# Substitutions in a nanobody modelled against an antibiotic biosynthesis monooxygenase

Target, antibiotic biosynthesis monooxygenase from Cupriavidus: MHTVVRTYSGSGASELFDLLAQHKDEIEPLMREVQGLLSYTLVRGDAGGFSVTTCTDKAGTDESVKVAKTWIAEHATGISVGAPTITEGTVIVQSK

Starting nanobody (numbered sequentially, without an antibody scheme): EVQLVESGGGLVQAGGSLRLSCVASGITLEDTWMAWYRQPPGNERDWVATIYRRAPLYADSVKGRFTVSRDNAKNTLYLQMNSLEPEDTATYYCWDLFLGIWGQGTLVTVSS

Modelled complex:
């Protein structure tokens, strides 16, 4: 079981999260198609936000990063946002 | 050899319909991110529609008029284009994210 956190901050990140919120009904079923997806949480902060994706293995979380990057490239034309900070690892404890 | 080959382009009057096909050879398309892009004459490629497994996505300019679908048995990606407008005139390309490959393109011309 593997988790990846993608954190967006700086210039354009707030506009990106405005766009993500607008498309939430499309993003949710899109992320459900990621192989081995166990959970996906998208969190808006004051100046950007982050996502937390947990999959059965690293192949799933790696796929989720590619999907998200491509979704942003397809939808966020005109928004200049930097690459996310990526933090990932093997899950030691998960509680419902 | 892995290839994507688009077909179904042509000349159509405004308000008309076309269906584009993108046939994959040398690979199986079952679990991949497939997209349609278009390049209007003298412009850059613009995203049109995507299908990731069963989840379709559309650019705002085509939403409600275009439908993307995939037939895994035929290893083929489709773009059904309805209510075509002159602004839809472009070379249409299919693209696979995980293979990182593009097709050669098929020209669609919409006349007024």

All structures were computed, and each effect came from comparing predicted complexes rather than from measurement.

## Step 1: T50->N + R54->K

This pair was predicted to diminish binding sharply and was discarded. In the binder's CDR2, T50 had hydrogen-bonded to target E74, while R54 had only grazed target E33. Asparagine may have placed its polar group poorly for E74, but the variant could not be positioned reliably, and neither substitution was tested alone.

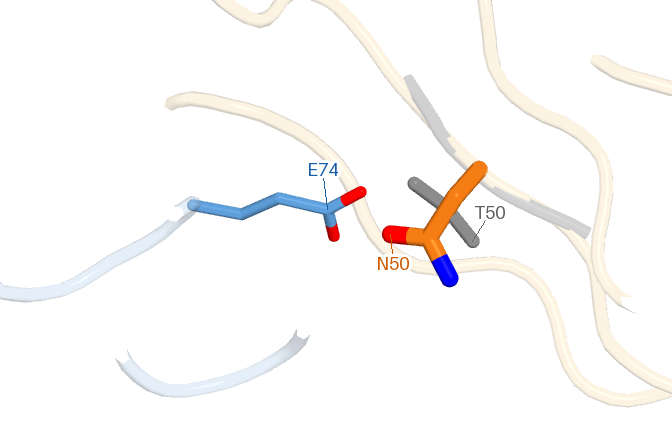
T50->N near target E74, overlaid on the earlier pose, with the old side chain gray, the new one orange and the target blue. Each close-up shows one of several predicted models, with close polar atoms joined by dashes; the text goes by what most predictions agree on, which may be fewer bonds.

## Step 2: R53->N

The predicted effect of R53->N was strongly negative, so arginine stayed. This CDR2 residue had formed a salt bridge with target E63, hydrogen-bonded to the backbone of E33 and lain against E33 and Q35. Asparagine, shorter and neutral, gave no dependable binding mode, suggesting that this acidic patch needed arginine's reach or charge.

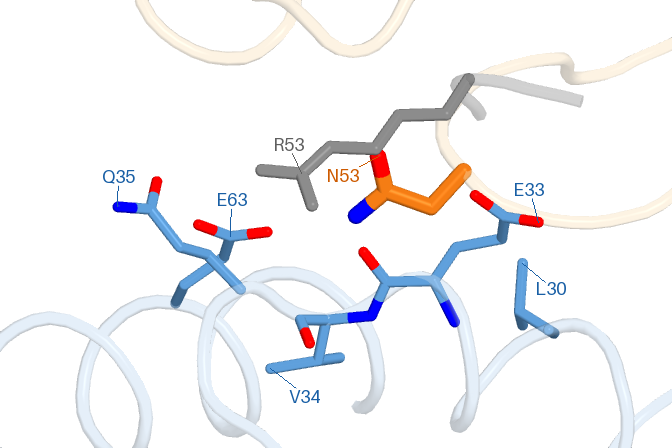
R53->N superimposed on the earlier pose, with target L30, E33, V34, Q35 and E63.

## Step 3: A55->G

A55->G was predicted to diminish binding and was not kept. The methyl group of A55 in CDR2 had rested on target L30. Glycine removed that small hydrophobic contact and may also have loosened the loop, although the variant's placement was too uncertain to tell.

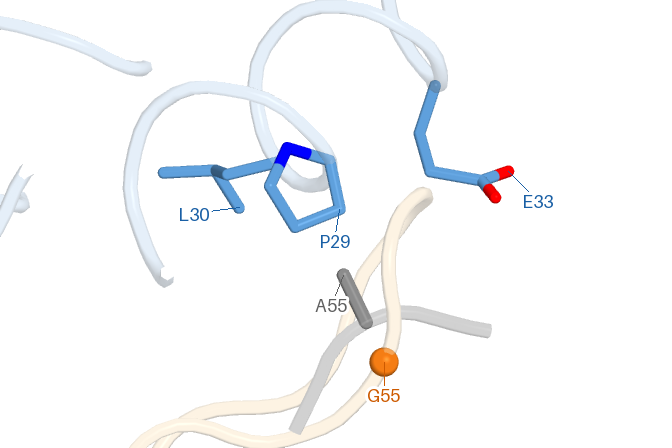
A55->G laid onto the earlier pose, beside target P29, L30 and E33.

## Step 4: F98->R

Predicted binding was essentially unchanged by F98->R, and the working design kept phenylalanine. Its CDR3 ring had leaned on target E63 and K66, whereas arginine found no lasting partner, even with a glutamate nearby. The ring's contacts apparently contributed little at this stage.

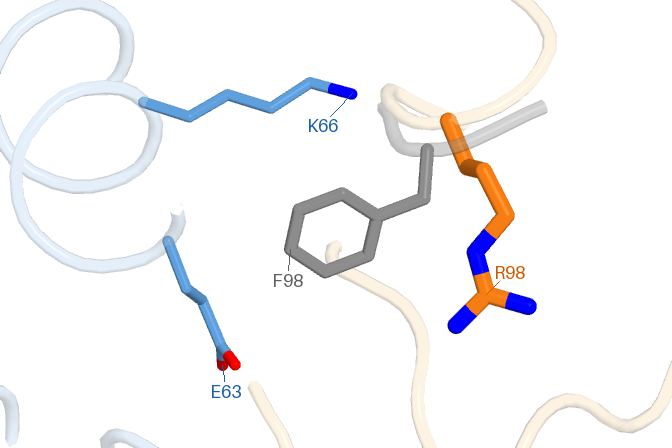
F98->R with target E63 and K66.

## Step 5: Y52->T + L97->I

Together these had a neutral predicted effect and were not adopted. Y52 in CDR2 had covered target L30, E33, V34 and V67 and hydrogen-bonded to E63; threonine reached only E33, forming a hydrogen bond there. In CDR3, L97 had lain against target K66 and T70, while isoleucine merely brushed L30, V67 and T70.

The nanobody also shifted. Its W33 left target T70 for E33 and V34, its W47 lost target E74, and its Y37 gained a hydrogen bond to target E26. These new contacts may have offset the losses.

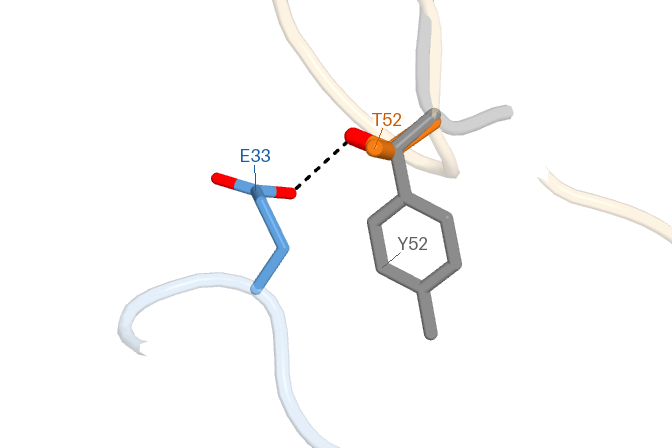
Y52->T near target E33, with the old binder laid onto the new pose.

## Step 6: R53->N + A55->D

A large negative effect was predicted for this pair, which was dropped. Binder R53 had bridged to target E63, and A55 had touched target L30; the variant had no trustworthy placement. Aspartate would put a charge beside a hydrophobic leucine, but R53->N alone had already been very damaging, so any added cost was unclear.

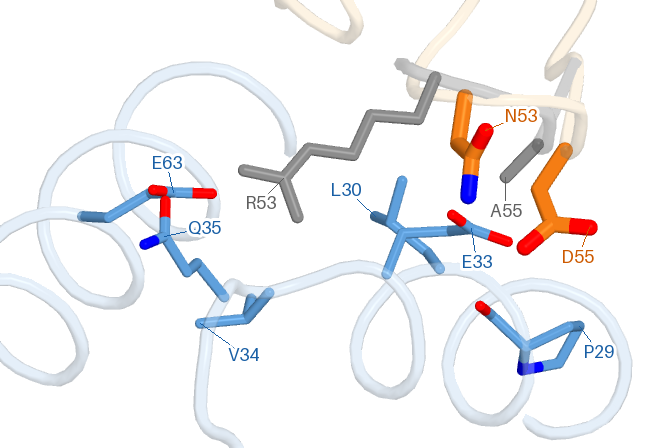
R53->N + A55->D overlaid on the earlier pose, with target P29, L30, E33, V34, Q35 and E63.

## Step 7: R53->W

Tryptophan at binder position 53 was predicted to diminish binding greatly and was rejected. The model settled on no convincing complex. Like asparagine, tryptophan could not replace the salt bridge to target E63, which pointed to a need for positive charge rather than size alone.

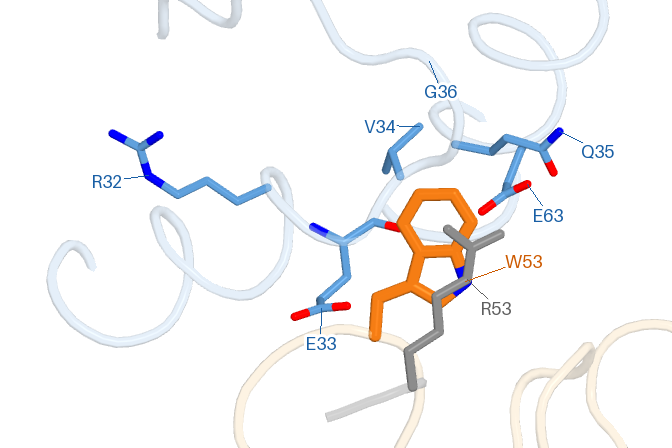
R53->W superimposed on the earlier pose, among target R32, E33, V34, Q35, G36 and E63.

## Step 8: Y52->S

For Y52->S the predicted effect was heavily negative, and tyrosine remained. Serine kept a hydroxyl but lacked the ring that had spanned target L30, V34 and V67 and carried that hydroxyl to E63. No reliable pose emerged. Threonine's tolerance in step 5 may therefore have depended on its extra methyl group or on the accompanying substitution and shift.

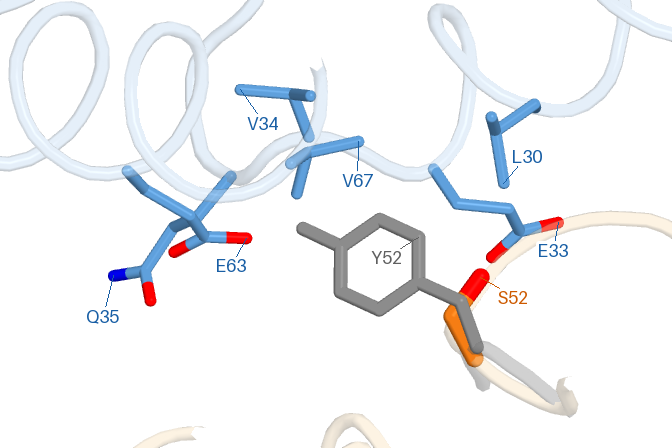
Y52->S laid onto the earlier pose, with target L30, E33, V34, Q35, E63 and V67.

## Step 9: Y58->R

Y58->R was predicted to boost binding and entered the working design. The CDR2 tyrosine had only skimmed target H75, and arginine made no persistent contact. Elsewhere, binder L57 lost H75, and the binder's framework K63 lost its salt bridge to target E26. These contacts did not explain the gain, though added positive charge may have suited the glutamate-rich site from a distance.

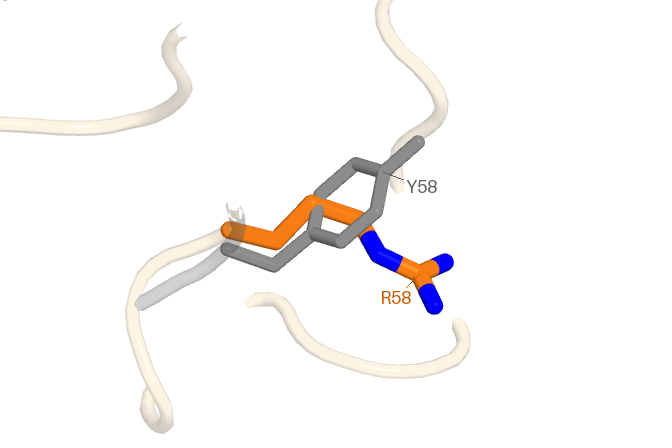
Y58->R, with no target residue close enough to be drawn.

## Step 10: Y52->A + L57->W

The predicted effect of this CDR2 pair was negative, and it was set aside. Alanine kept only target E33 from tyrosine's broad footprint. Binder L57 had touched target E26 and L30; tryptophan retained L30 and hydrogen-bonded to E74.

The nanobody shifted, with its W33 moving toward target E33 and V34 and giving up T70, W71 and its hydrogen bond to E74. As in step 5, W33 may have been filling space vacated by Y52, but the two substitutions' effects could not be separated.

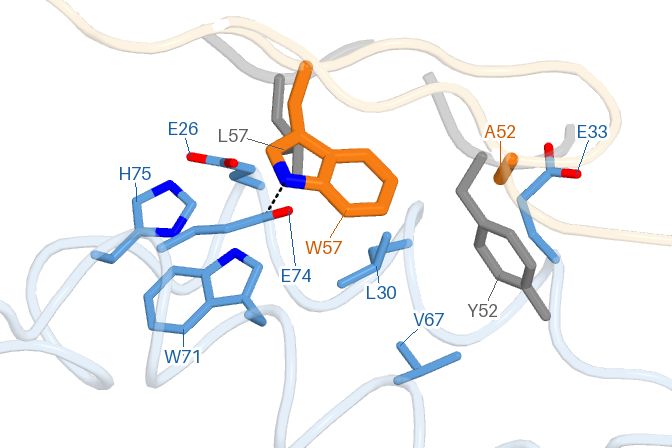
Y52->A + L57->W with target E26, L30, E33, V67, W71, E74 and H75.

## Step 11: W33->Y

W33->Y was predicted to diminish binding severely, so it was not retained. The CDR1 tryptophan had spread across target L30, V67, T70, W71 and E74 and hydrogen-bonded to E74. Tyrosine left the nanobody's position uncertain, perhaps because, with these neighbors, the smaller ring could not both cover the patch and reach the glutamate.

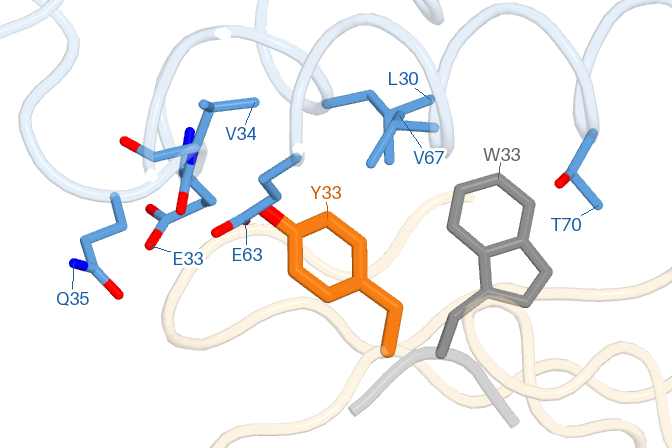
W33->Y with target L30, E33, V34, Q35, E63, V67 and T70.

## Step 12: P56->K

A positive effect was predicted for P56->K, which joined Y58->R in the working design. Neither residue at this CDR2 position held a lasting contact with the target, and binder W33 lost its contact with target W71. The contacts again offered no explanation; extra positive charge or a backbone freed from proline's constraint might have helped.

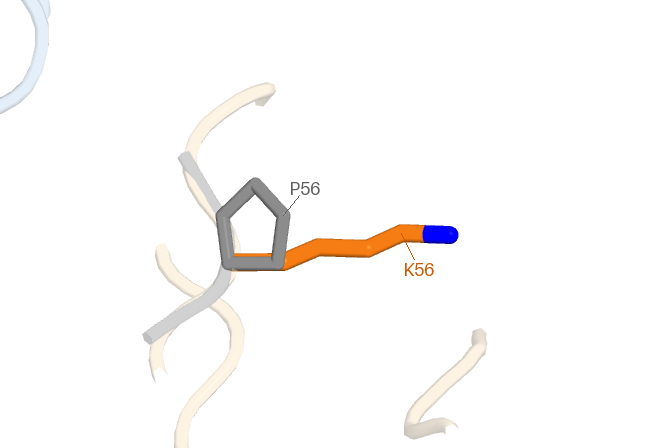
P56->K, with no target residue near enough to be shown.

## Step 13: W33->Y + L97->G

This combination was predicted to boost binding substantially, and both substitutions were carried forward. By this stage binder W33 had been resting on target L30, V67 and T70, without its earlier hydrogen bond to E74. Tyrosine contacted L30, T70 and E74 and restored that bond. Glycine gave up leucine's packing on target K66 and T70, but its backbone hydrogen-bonded to T70.

Elsewhere, binder W95 gained target E74, F98 traded target E63 for V67, and the backbone of R54 bonded to target E33. Binder Y37 lost a hydrogen bond to target E74, and L57 lost target L30.

Removing leucine may have let CDR3 sit closer to the target helix, in an arrangement that suited tyrosine. However, L97->G was never tested alone, and P56->K had also arrived since step 11, so neither substitution could be credited separately.

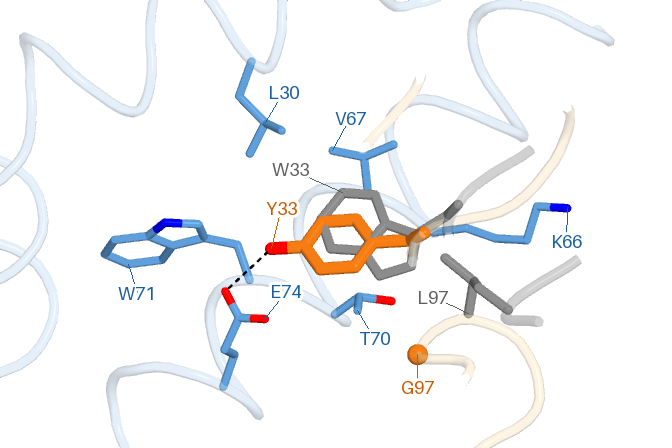
W33->Y + L97->G with target L30, K66, V67, T70, W71 and E74.

## Step 14: Y52->L

Leucine at binder position 52 was predicted to diminish binding and was not adopted. It preserved contact with target L30 and E33 but lost V34, V67 and the hydrogen bond to E63. Binder L57 and F98 regained target L30 and E63, respectively, without making up the difference. Hydrophobicity alone seemed a poor replacement for tyrosine's ring and hydroxyl.

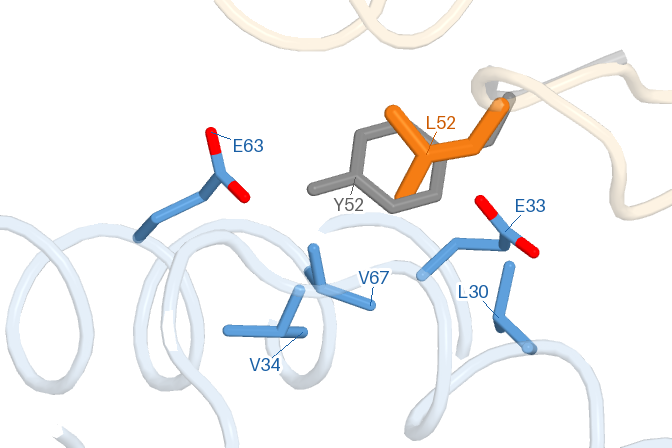
Y52->L with target L30, E33, V34, E63 and V67.

## Step 15: Y52->K

The predicted effect of Y52->K was strongly negative, leaving the working design as it was. Although target E33 and E63 lay nearby, lysine yielded no credible pose. A flexible, charged side chain probably fitted badly where the ring had covered the hydrophobic target residues L30, V34 and V67.

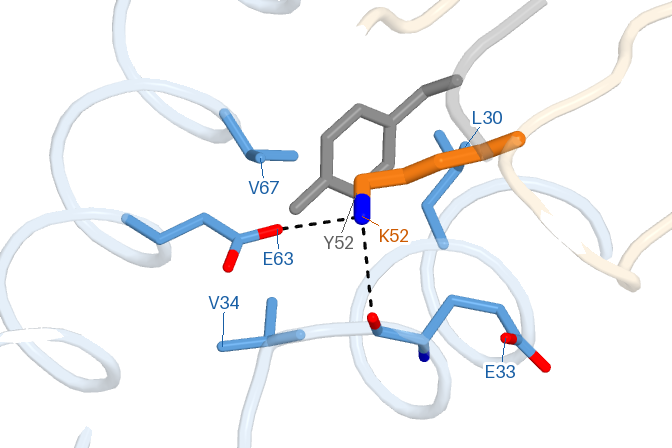
Y52->K laid onto the earlier pose, with target L30, E33, V34, E63 and V67.

## Step 16: R54->N + F98->L

These substitutions were predicted to diminish binding and were discarded. Binder R54 had by now formed a salt bridge with target E33; asparagine kept the packing and backbone bond but replaced the bridge with a hydrogen bond. Binder F98 had covered target K66, V67 and T70, while leucine reached only K66. Either loss could have mattered, since F98 now lay differently than in step 4.

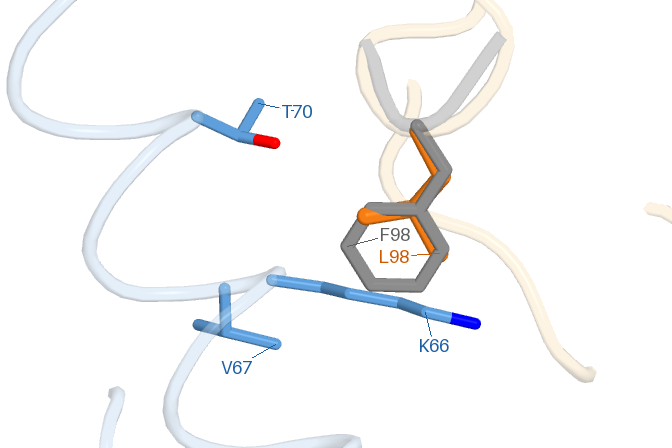
F98->L with target K66, V67 and T70.

## The final design

The best design came from step 13 and carried W33->Y + P56->K + Y58->R + L97->G. Its predicted binding was far better than the start's, and its interface was modelled with confidence.

Final nanobody: EVQLVESGGGLVQAGGSLRLSCVASGITLEDTYMAWYRQPPGNERDWVATIYRRAKLRADSVKGRFTVSRDNAKNTLYLQMNSLEPEDTATYYCWDGFLGIWGQGTLVTVSS

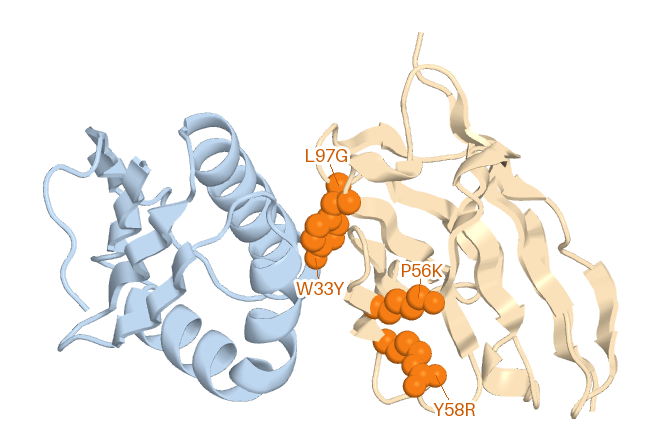
The whole final complex, with the target pale blue, the binder pale orange and side chains that differ from the start as orange spheres.

## What the predictions favored for this target

The predictions favored a binder that covered the hydrophobic patch at target L30, V34 and V67 while pairing with the surrounding glutamates. Binder Y52 did both, with its ring on the patch and its hydroxyl on target E63. R53 supplied a long, positive side chain for E63, R54 paired with target E33, and the small methyl group of A55 met target L30.

Along the target helix bearing T70 and E74, the favored arrangement had binder Y33, W47 and T50 hydrogen-bonding to E74. Aromatic W95 and F98 lay against the helix, and G97 offered its backbone to T70. Tyrosine at 33 was favored only in the design that also carried G97 and K56. Basic residues at binder positions 56 and 58 improved predicted binding without steady contacts.

The predictions argued against neutral replacements for binder R53, glycine at 55, and serine, leucine or lysine at 52. Positive charge appeared useful at the edge of this acidic site, but not in place of the ring covering its hydrophobic center.